# Mutating an antibody Fv against COP-associated protein

The target is COP-associated protein, a copper ion-binding protein from Actinomycetota.

Target sequence: MSTTTATVTGMTCGCCVNKVRDKVGALPGVTDVAVDLDSGTVTVDGAPVERQALADAVAAAGFALAD

Starting Fv, numbered sequentially along each chain: VH: EVQLVESGGGLVQPGGSLRLSCAASGFTLSDYRMHWVRQAPGKGLEWVASIRVRLGVISYADSVKGRFTISADTSKNTAYLQMNSLRAEDTAVYYCARQDRGLSSRTGLPTVFLAYWGQGTLVTVSS VL: DIQMTQSPSSLSASVGDRVTITCRASQSVEDWLAWYQQKPGKAPKLLIYSADSLQSGVPSRFSGSRSGTDFTLTISSLQPEDFATYYCQQSFYDPYTFGQGTKVEIK

Co-folded model of the target and the binder:
Amino acid sequence: MSTTTATVTGMTCGCCVNKVRDKVGALPGVTDVAVDLDSGTVTVDGAPVERQALADAVAAAGFALAD
Amino acid sequence: EVQLVESGGGLVQPGGSLRLSCAASGFTLSDYRMHWVRQAPGKGLEWVASIRVRLGVISYADSVKGRFTISADTSKNTAYLQMNSLRAEDTAVYYCARQDRGLSSRTGLPTVFLAYWGQGTLVTVSS
Amino acid sequence: DIQMTQSPSSLSASVGDRVTITCRASQSVEDWLAWYQQKPGKAPKLLIYSADSLQSGVPSRFSGSRSGTDFTLTISSLQPEDFATYYCQQSFYDPYTFGQGTKVEIK
């Protein structure tokens, strides 16, 4: 069980939060996803997630990881 | 204490330009999404633009896109609205507001809303 | 864009009355709905966020509820300071949109 934290850019509204949560939540081994619109922070609990897999899920939601 | 003070409003001719300022105190501007909301005389509220300052995420209403530019100067803790190509329909009181988040008491899930507002600054676009 | 339709556009009521204002979204905005109060010459003031959560410092006579795309602001017993214009606002879709407002006047 681990926690991964990353910053997502481009989110403006509740719809954006849901898209990111859905795409990131579909990654293998993920048990929980928290998305904070104000900070842009995505927190992912569960099996360790490779950064590229996270980046791809966020891109599929229509946004981008910072750094 | 959170305060927002708008300034820079005034009378301007159609096609003119004006820059509004929103001086923030009691919080760090770069931690928040800031909004401009306007209200034409005797009318309702209309959202204009927002900036998530640290992240650089910007959004505009279609009615102002291409004419208005929202920005921030974190060293002055101030947000700005540059208004170009002004039209009579841009006449309004312009408010700045800070976006906050809060958890639903029913679901525990967060949403966002405009918790703090300035007093507004009047922009009049008239020949 | 999401249309937020408030009803009624205005109403007259007496001190002590129960007042109900509704706001209908043109499609689901989930719970991303806030209510604001505005008095003449003043900035709006947040009353309710997340459809039904009371902002700190707002009297408990104010409450909000949601049924699907229909949202309700209720003032259980109207006070003299409650005569104002009320706005709903959604933050689920970009751009954020307000209802057209409901003016509550003294009868």
């Amino acid at each position: 069980m681990s926690t991964t934290t990353a910053t997502v850019t481009g989110m403006t509204c509740g719809c954006c939060v849901n898209k990111v949560r859905d795409k990131v939540g579909a990654l293998p081994g993920v048990t929980d996803v928290a998305v904070d619109l104000d900070s842009g922070t995505v927190t992912v609990d569960g099996a360790p997630v490779e950064r590229q897999a996270l980046a791809d899920a966020v891109a599929a939601a229509g946004f981008a990881l910072a750094d | 204490e959170v305060q927002l003070v708008e300034s820079g409003g005034g009378l301007v001719q159609p096609g003119g330009s004006l820059r509004l300022s929103c001086a923030a105190s009691g919080f760090t501007l770069s931690d928040y999404r800031m909004h401009w909301v306007r209200q034409a005389p005797g009318k309702g509220l209309e959202w204009v633009a927002s900036i998530r300052v640290r992240l650089g995420v910007i959004s505009y209403a279609d009615s102002v896109k291409g004419r208005f530019t929202i920005s921030a100067d974190t060293s002055k803790n101030t947000a700005y609205l540059q208004m170009n190509s002004l039209r009579a329909e841009d006449t309004a009181v312009y408010y700045c507001a800070r976006q906050d988040r809060g958890l639903s008491s029913r679901t525990g899930l967060p949403t966002v809303f405009l918790a703090y507002w300035g007093q507004g600054t009047l922009v009049t676009v008239s020949s | 864009d999401i249309q937020m339709t408030q009803s009624p556009s205005s109403l007259s009521a007496s001190v002590g009355d129960r007042v109900t204002i509704t706001c209908r979204a043109s499609q689901s905005v989930e719970d991303w709905l806030a209510w604001y109060q505005q008095k003449p010459g003043k900035a709006p003031k947040l009353l309710i966020y997340s459809a039904d959560s009371l902002q700190s410092g707002v009297p408990s006579r104010f409450s909000g509820s949601r049924s699907g795309t229909d949202f309700t602001l209720t003032i259980s017993s109207l006070q003299p300071e409650d005569f104002a214009t009320y706005y709903c606002q959604q933050s689920f879709y970009d751009p954020y949109t307000f209802g057209q407002g409901t003016k509550v006047e003294i009868k």

All structures and mutation effects described here are computed, not measured by experiment.

## Heavy R52K and light Y96E

Heavy R52 rests against target D38 and hydrogen-bonds to its backbone, while light Y96 bonds to the target T12 backbone and contacts C13. The double mutant is predicted to bind less avidly than the baseline, which is the starting design. No reliable pose emerges. Losing the guanidinium group, the aromatic ring or both may be responsible.

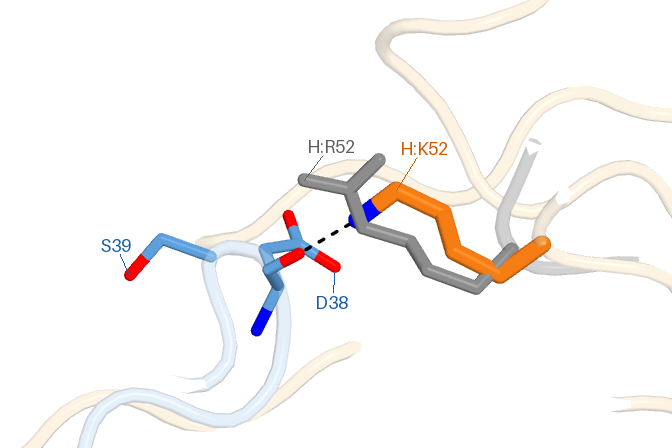
Heavy R52K beside target D38 and S39, with the old side chain gray, the new one orange and target residues blue. Only one of the repeated predictions is pictured each time, with dashes for its possible hydrogen bonds; the text goes by what most predictions agree on, which may be fewer bonds.

## Heavy S59F, light E30F and light S91R

Heavy S59 grazes target T12, light E30 hydrogen-bonds to target N18, and light S91 pairs backbone to backbone with target G14. For this mutant, the predicted interface binds far worse. Its placement is uncertain, but phenylalanine cannot reproduce the E30 bond, and the larger residues may crowd the interface.

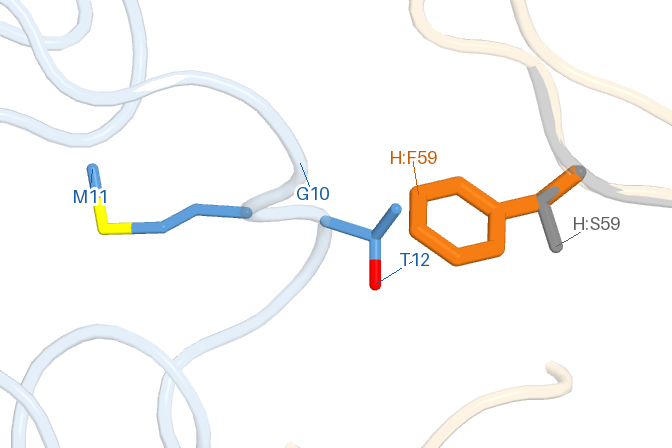
Heavy S59F, overlaid on the baseline pose, near target G10, M11 and T12.

## Heavy R52S, light Y93G and light D94S

Heavy R52 holds target D38, light Y93 lies against target C15, and light D94 hydrogen-bonds to target T12. Predicted affinity falls sharply. The complex cannot be modelled with confidence, plausibly because shortening three contacting side chains removes too much surface.

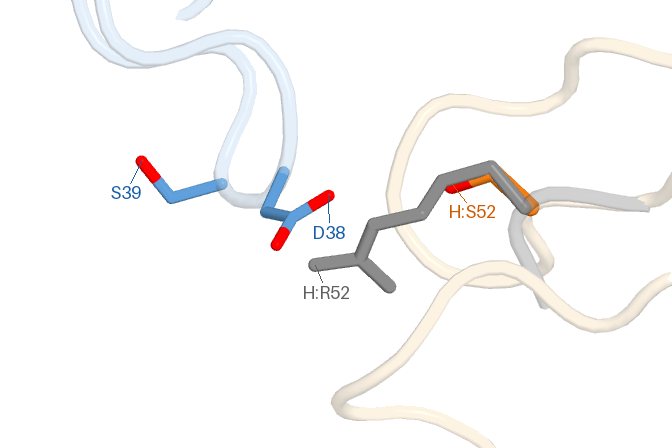
Heavy R52S, overlaid on the baseline pose, with target D38 and S39.

## Light S91V

Light S91 hydrogen-bonds to target G14 through its backbone. Bearing valine here, the Fv is predicted to bind with about the same strength, so the baseline stays. The G14 bond survives, although light D94 loses its bond to target T12. A main-chain contact probably tolerates this modest change of side chain.

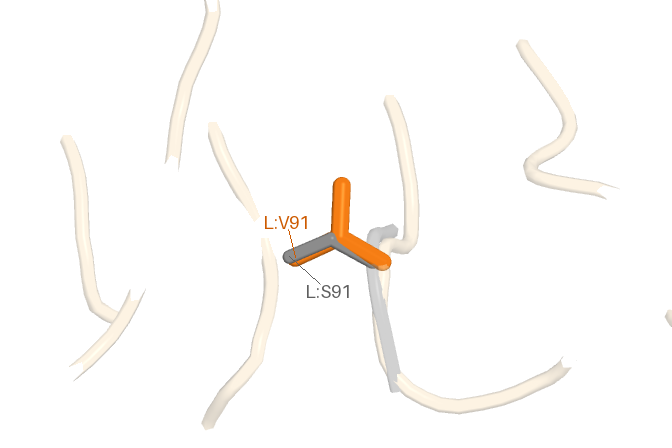
Light S91V, with no target residue near enough to be drawn.

## Heavy R52K, heavy V57F and light S91M

Heavy R52 contacts target D38, heavy V57 sits on target G10, and light S91 bonds to target G14. Given these three mutations, the Fv is expected to bind far worse. There is no dependable pose. Phenylalanine and methionine may be too bulky so near the target backbone, though R52K could also contribute.

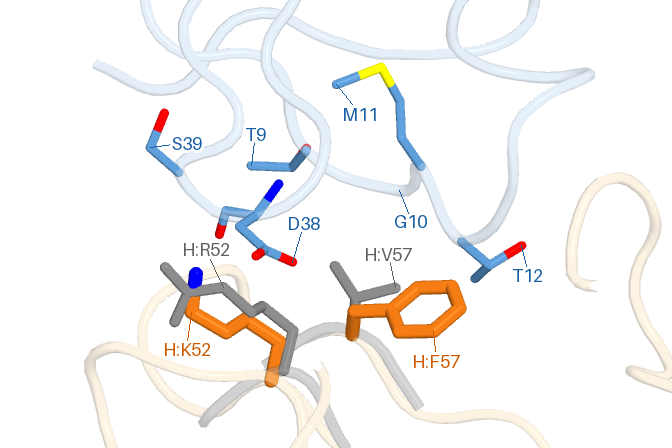
Heavy R52K and V57F, overlaid on the baseline pose, with target T9 to T12, D38 and S39.

## Heavy L55Y

Heavy L55 brushes target T7, V8, D38, S39 and G40. Tyrosine leaves predicted affinity essentially unaltered and is not kept. The ring settles against target T7 and T9, apparently exchanging light contacts for others of similar worth.

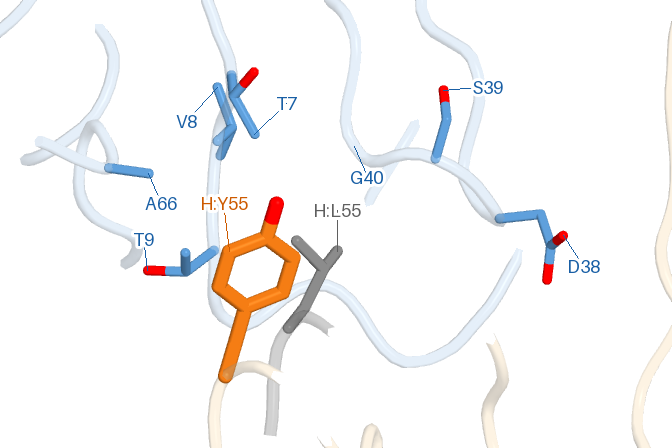
Heavy L55Y among target T7 to T9, D38 to G40 and A66.

## Heavy R52H, G56D and R101K

Heavy R52 bonds to the target D38 backbone, heavy G56 has no lasting contact, and heavy R101 forms a salt bridge with target D36. The triple mutant is predicted to bind more avidly and becomes the baseline.

H52 keeps the backbone bond, and K101 keeps the salt bridge while packing against target D36 and D38. D56 makes no stable contact. Heavy L55 now rests on target S39 and G40, but light D94 loses its T12 bond and heavy D100 lies near the like-charged target D38. Closer packing may explain the gain, which cannot be assigned to one mutation.

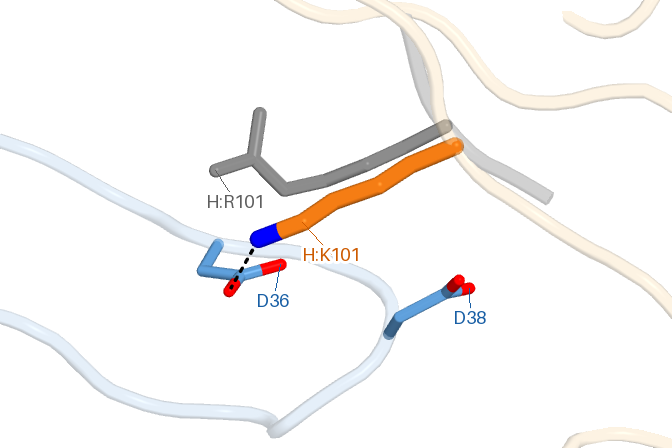
Heavy R101K with target D36 and D38.

## Heavy S59Y, heavy Q99D and light Y93G

Heavy S59 skims target T12, heavy Q99 hydrogen-bonds to target D38, and light Y93 covers target C15. For this mutant, the modelled interface binds worse.

Y59 finds no steady partner, D99 puts a negative charge beside target D38, and G93 only grazes target C13. Light F92 also loses contact with target N18. Repulsion and the missing ring probably outweigh the gains, which include a restored bond from light D94 to target T12.

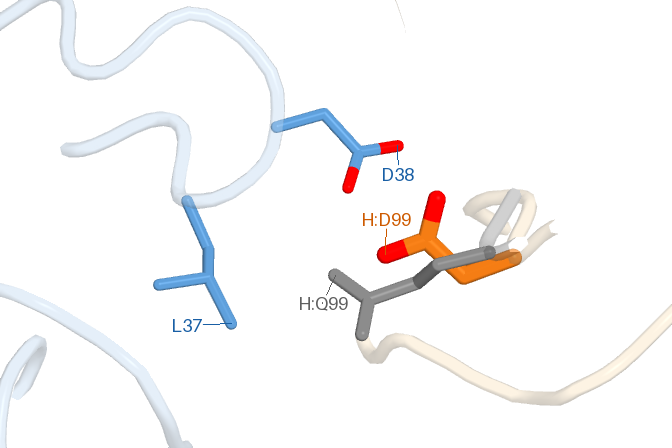
Heavy Q99D with target L37 and D38.

## Heavy D100G

Heavy D100 sits close to another carboxylate, that of target D38. With glycine in its place, predicted affinity rises, and the mutation is carried forward.

G100 makes only slight contact with D38. Heavy R33 gains a bond to the target L37 backbone, and heavy L109 packs against target V35 and D36. The gain comes even though heavy K101 loses its D36 salt bridge and heavy V112 leaves L37. Relief of charge repulsion is the likely cause, perhaps helped by glycine's flexibility.

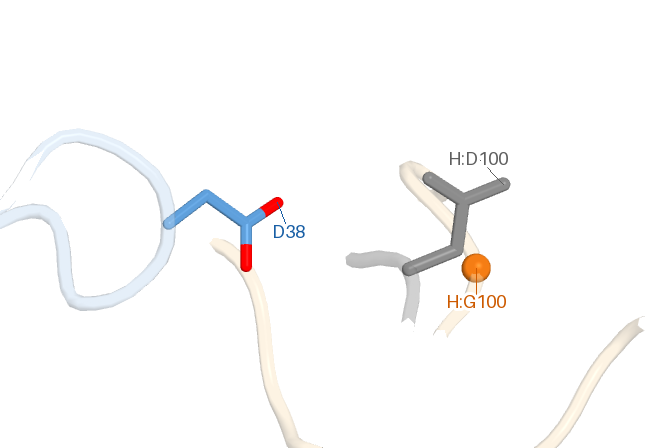
Heavy D100G beside target D38.

## Heavy V57L, light Y93D and light Y96L

Heavy V57 contacts target G10, light Y93 rests on target C15, and light Y96 bonds to the target T12 backbone. Bearing these mutations, the Fv is expected to bind much less strongly. No trustworthy pose is found. Aspartate lacks the Y93 ring and leucine lacks the Y96 hydroxyl, so either loss could matter, as could added bulk at heavy 57.

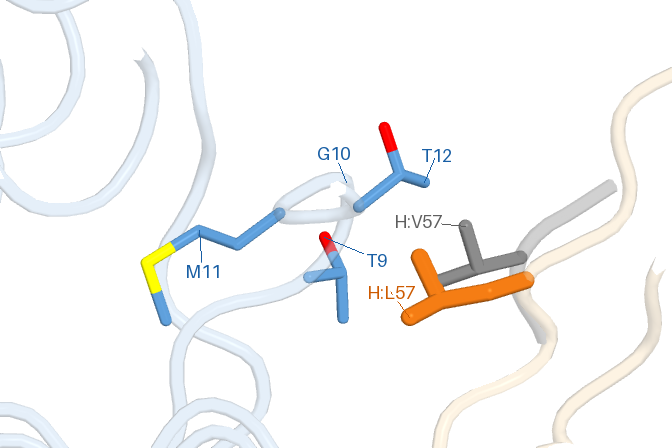
Heavy V57L near target T9 to T12.

## Heavy L109T

Heavy L109 lies across target A34, V35 and D36. Given threonine here, the Fv is predicted to bind worse. T109 retains only a faint contact with V35, suggesting that this strand needs a longer, nonpolar side chain.

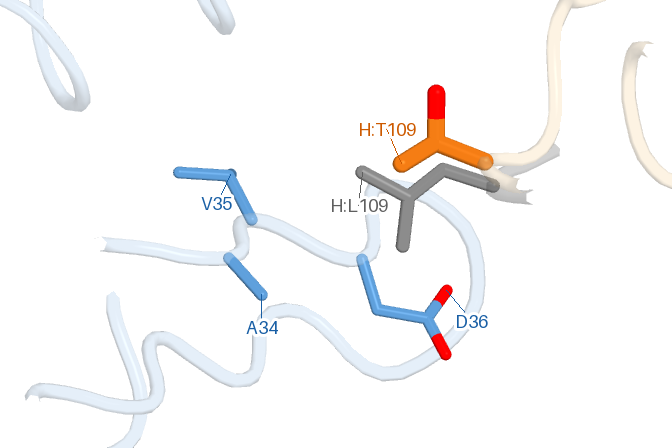
Heavy L109T with target A34, V35 and D36.

## Light F92H

Light F92 forms backbone hydrogen bonds with target G14 and C15 and packs against both, as well as N18. Histidine decreases predicted affinity. Both bonds persist, but its packing is confined to G14. The smaller, more polar ring seems to cover this helix less well.

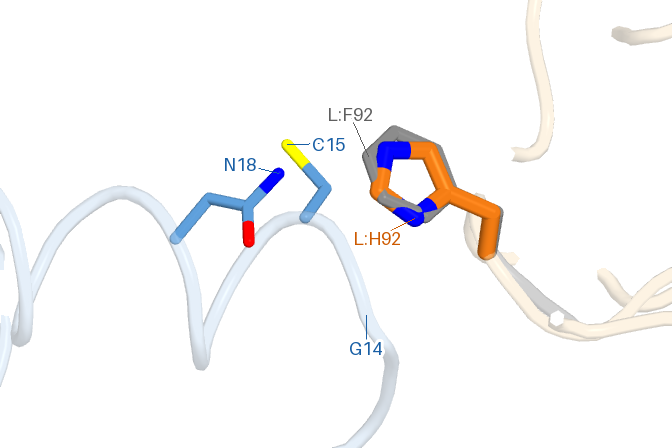
Light F92H with target G14, C15 and N18.

## Heavy G100E, heavy L109N and light F92W

Heavy G100 lightly touches target D38, heavy L109 covers target A34 to D36, and light F92 engages target G14, C15 and N18. The mutant is expected to bind less avidly than the baseline.

E100 returns a negative charge to the vicinity of D38, and N109 leaves the strand, merely brushing target R21. W92 keeps the phenylalanine's contacts, but light E30 loses its N18 bond. Heavy R33 trades its L37 bond for one to T12. The two heavy mutations are plausible causes, given the earlier results at those positions, but neither is isolated here.

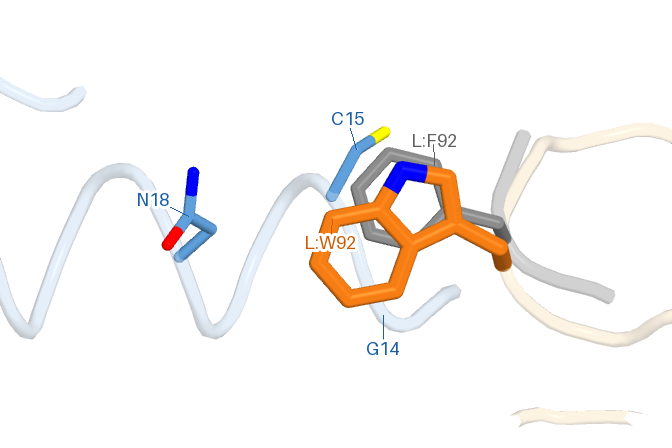
Light F92W with target G14, C15 and N18.

## Heavy L109G and light F92W

Heavy L109 packs along target A34 to D36, and light F92 sits on the helix at target G14, C15 and N18. For this pair, the computed interface binds far worse.

G109 has no persistent contact, while W92 again preserves those of F92. Heavy P110 loses target D36, light W32 loses V17, and light E30 loses its N18 bond. Removing the leucine probably costs most, although the E30 bond vanishes in both tryptophan mutants, so W92 may share responsibility.

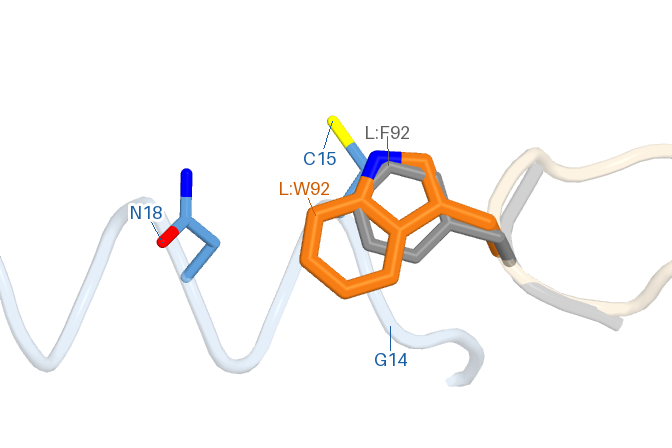
Light F92W near target G14, C15 and N18.

## Heavy R54K and L114F

Heavy R54 grazes target D38 and S39, and heavy L114 has no regular contact with the target. Predicted affinity goes up, and this mutant becomes the baseline.

Neither new residue touches the target consistently, so direct contacts do not explain the gain. Elsewhere, heavy R33 packs against target L37, heavy L55 forms a backbone bond with G10, and heavy D56 meets T9. The mutations may act indirectly by repositioning the loops.

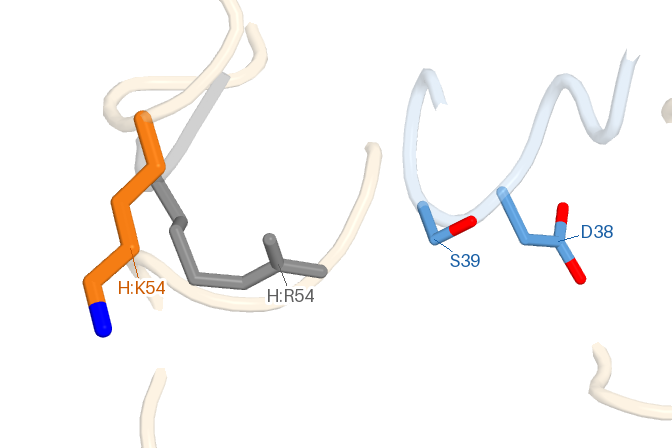
Heavy R54K with target D38 and S39.

## The resulting design

The best design carries heavy R52H, R54K, G56D, D100G, R101K and L114F, with the light chain unchanged. It has a confidently modelled interface and is predicted to bind far better than the starting Fv.

Final sequence: VH: EVQLVESGGGLVQPGGSLRLSCAASGFTLSDYRMHWVRQAPGKGLEWVASIHVKLDVISYADSVKGRFTISADTSKNTAYLQMNSLRAEDTAVYYCARQGKGLSSRTGLPTVFFAYWGQGTLVTVSS VL: DIQMTQSPSSLSASVGDRVTITCRASQSVEDWLAWYQQKPGKAPKLLIYSADSLQSGVPSRFSGSRSGTDFTLTISSLQPEDFATYYCQQSFYDPYTFGQGTKVEIK

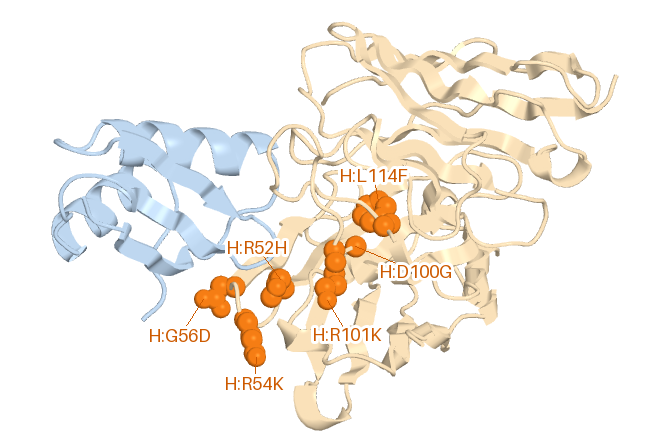
The final complex, with the target pale blue, the Fv pale orange and the mutated side chains as orange spheres.

## What the predictions favor

On target T12 to N18, the predictions favor keeping the light-chain contacts. Light S91 and F92 supply backbone bonds, with phenylalanine preferred to histidine at 92 and valine tolerated at 91. Light W32 and Y93 add aromatic packing, while light E30, D94 and Y96 provide hydrogen bonds to target N18 and T12.

On the heavy chain, they favor a sizeable nonpolar residue at 109, with leucine and its neighbor P110 covering target V35, D36 and D38. Heavy R33 bonds to the backbone of target M11 and L37, and heavy L55, D56 and V57 cover target T9, G10, S39 and G40.

The clearest features to avoid are acidic side chains near target D38, at heavy 100 and probably 99, and small or polar residues at heavy 109. Larger residues at heavy 57 or light 91 and replacement of light Y93 or Y96 also look unfavorable, although these appear only in combination with other mutations.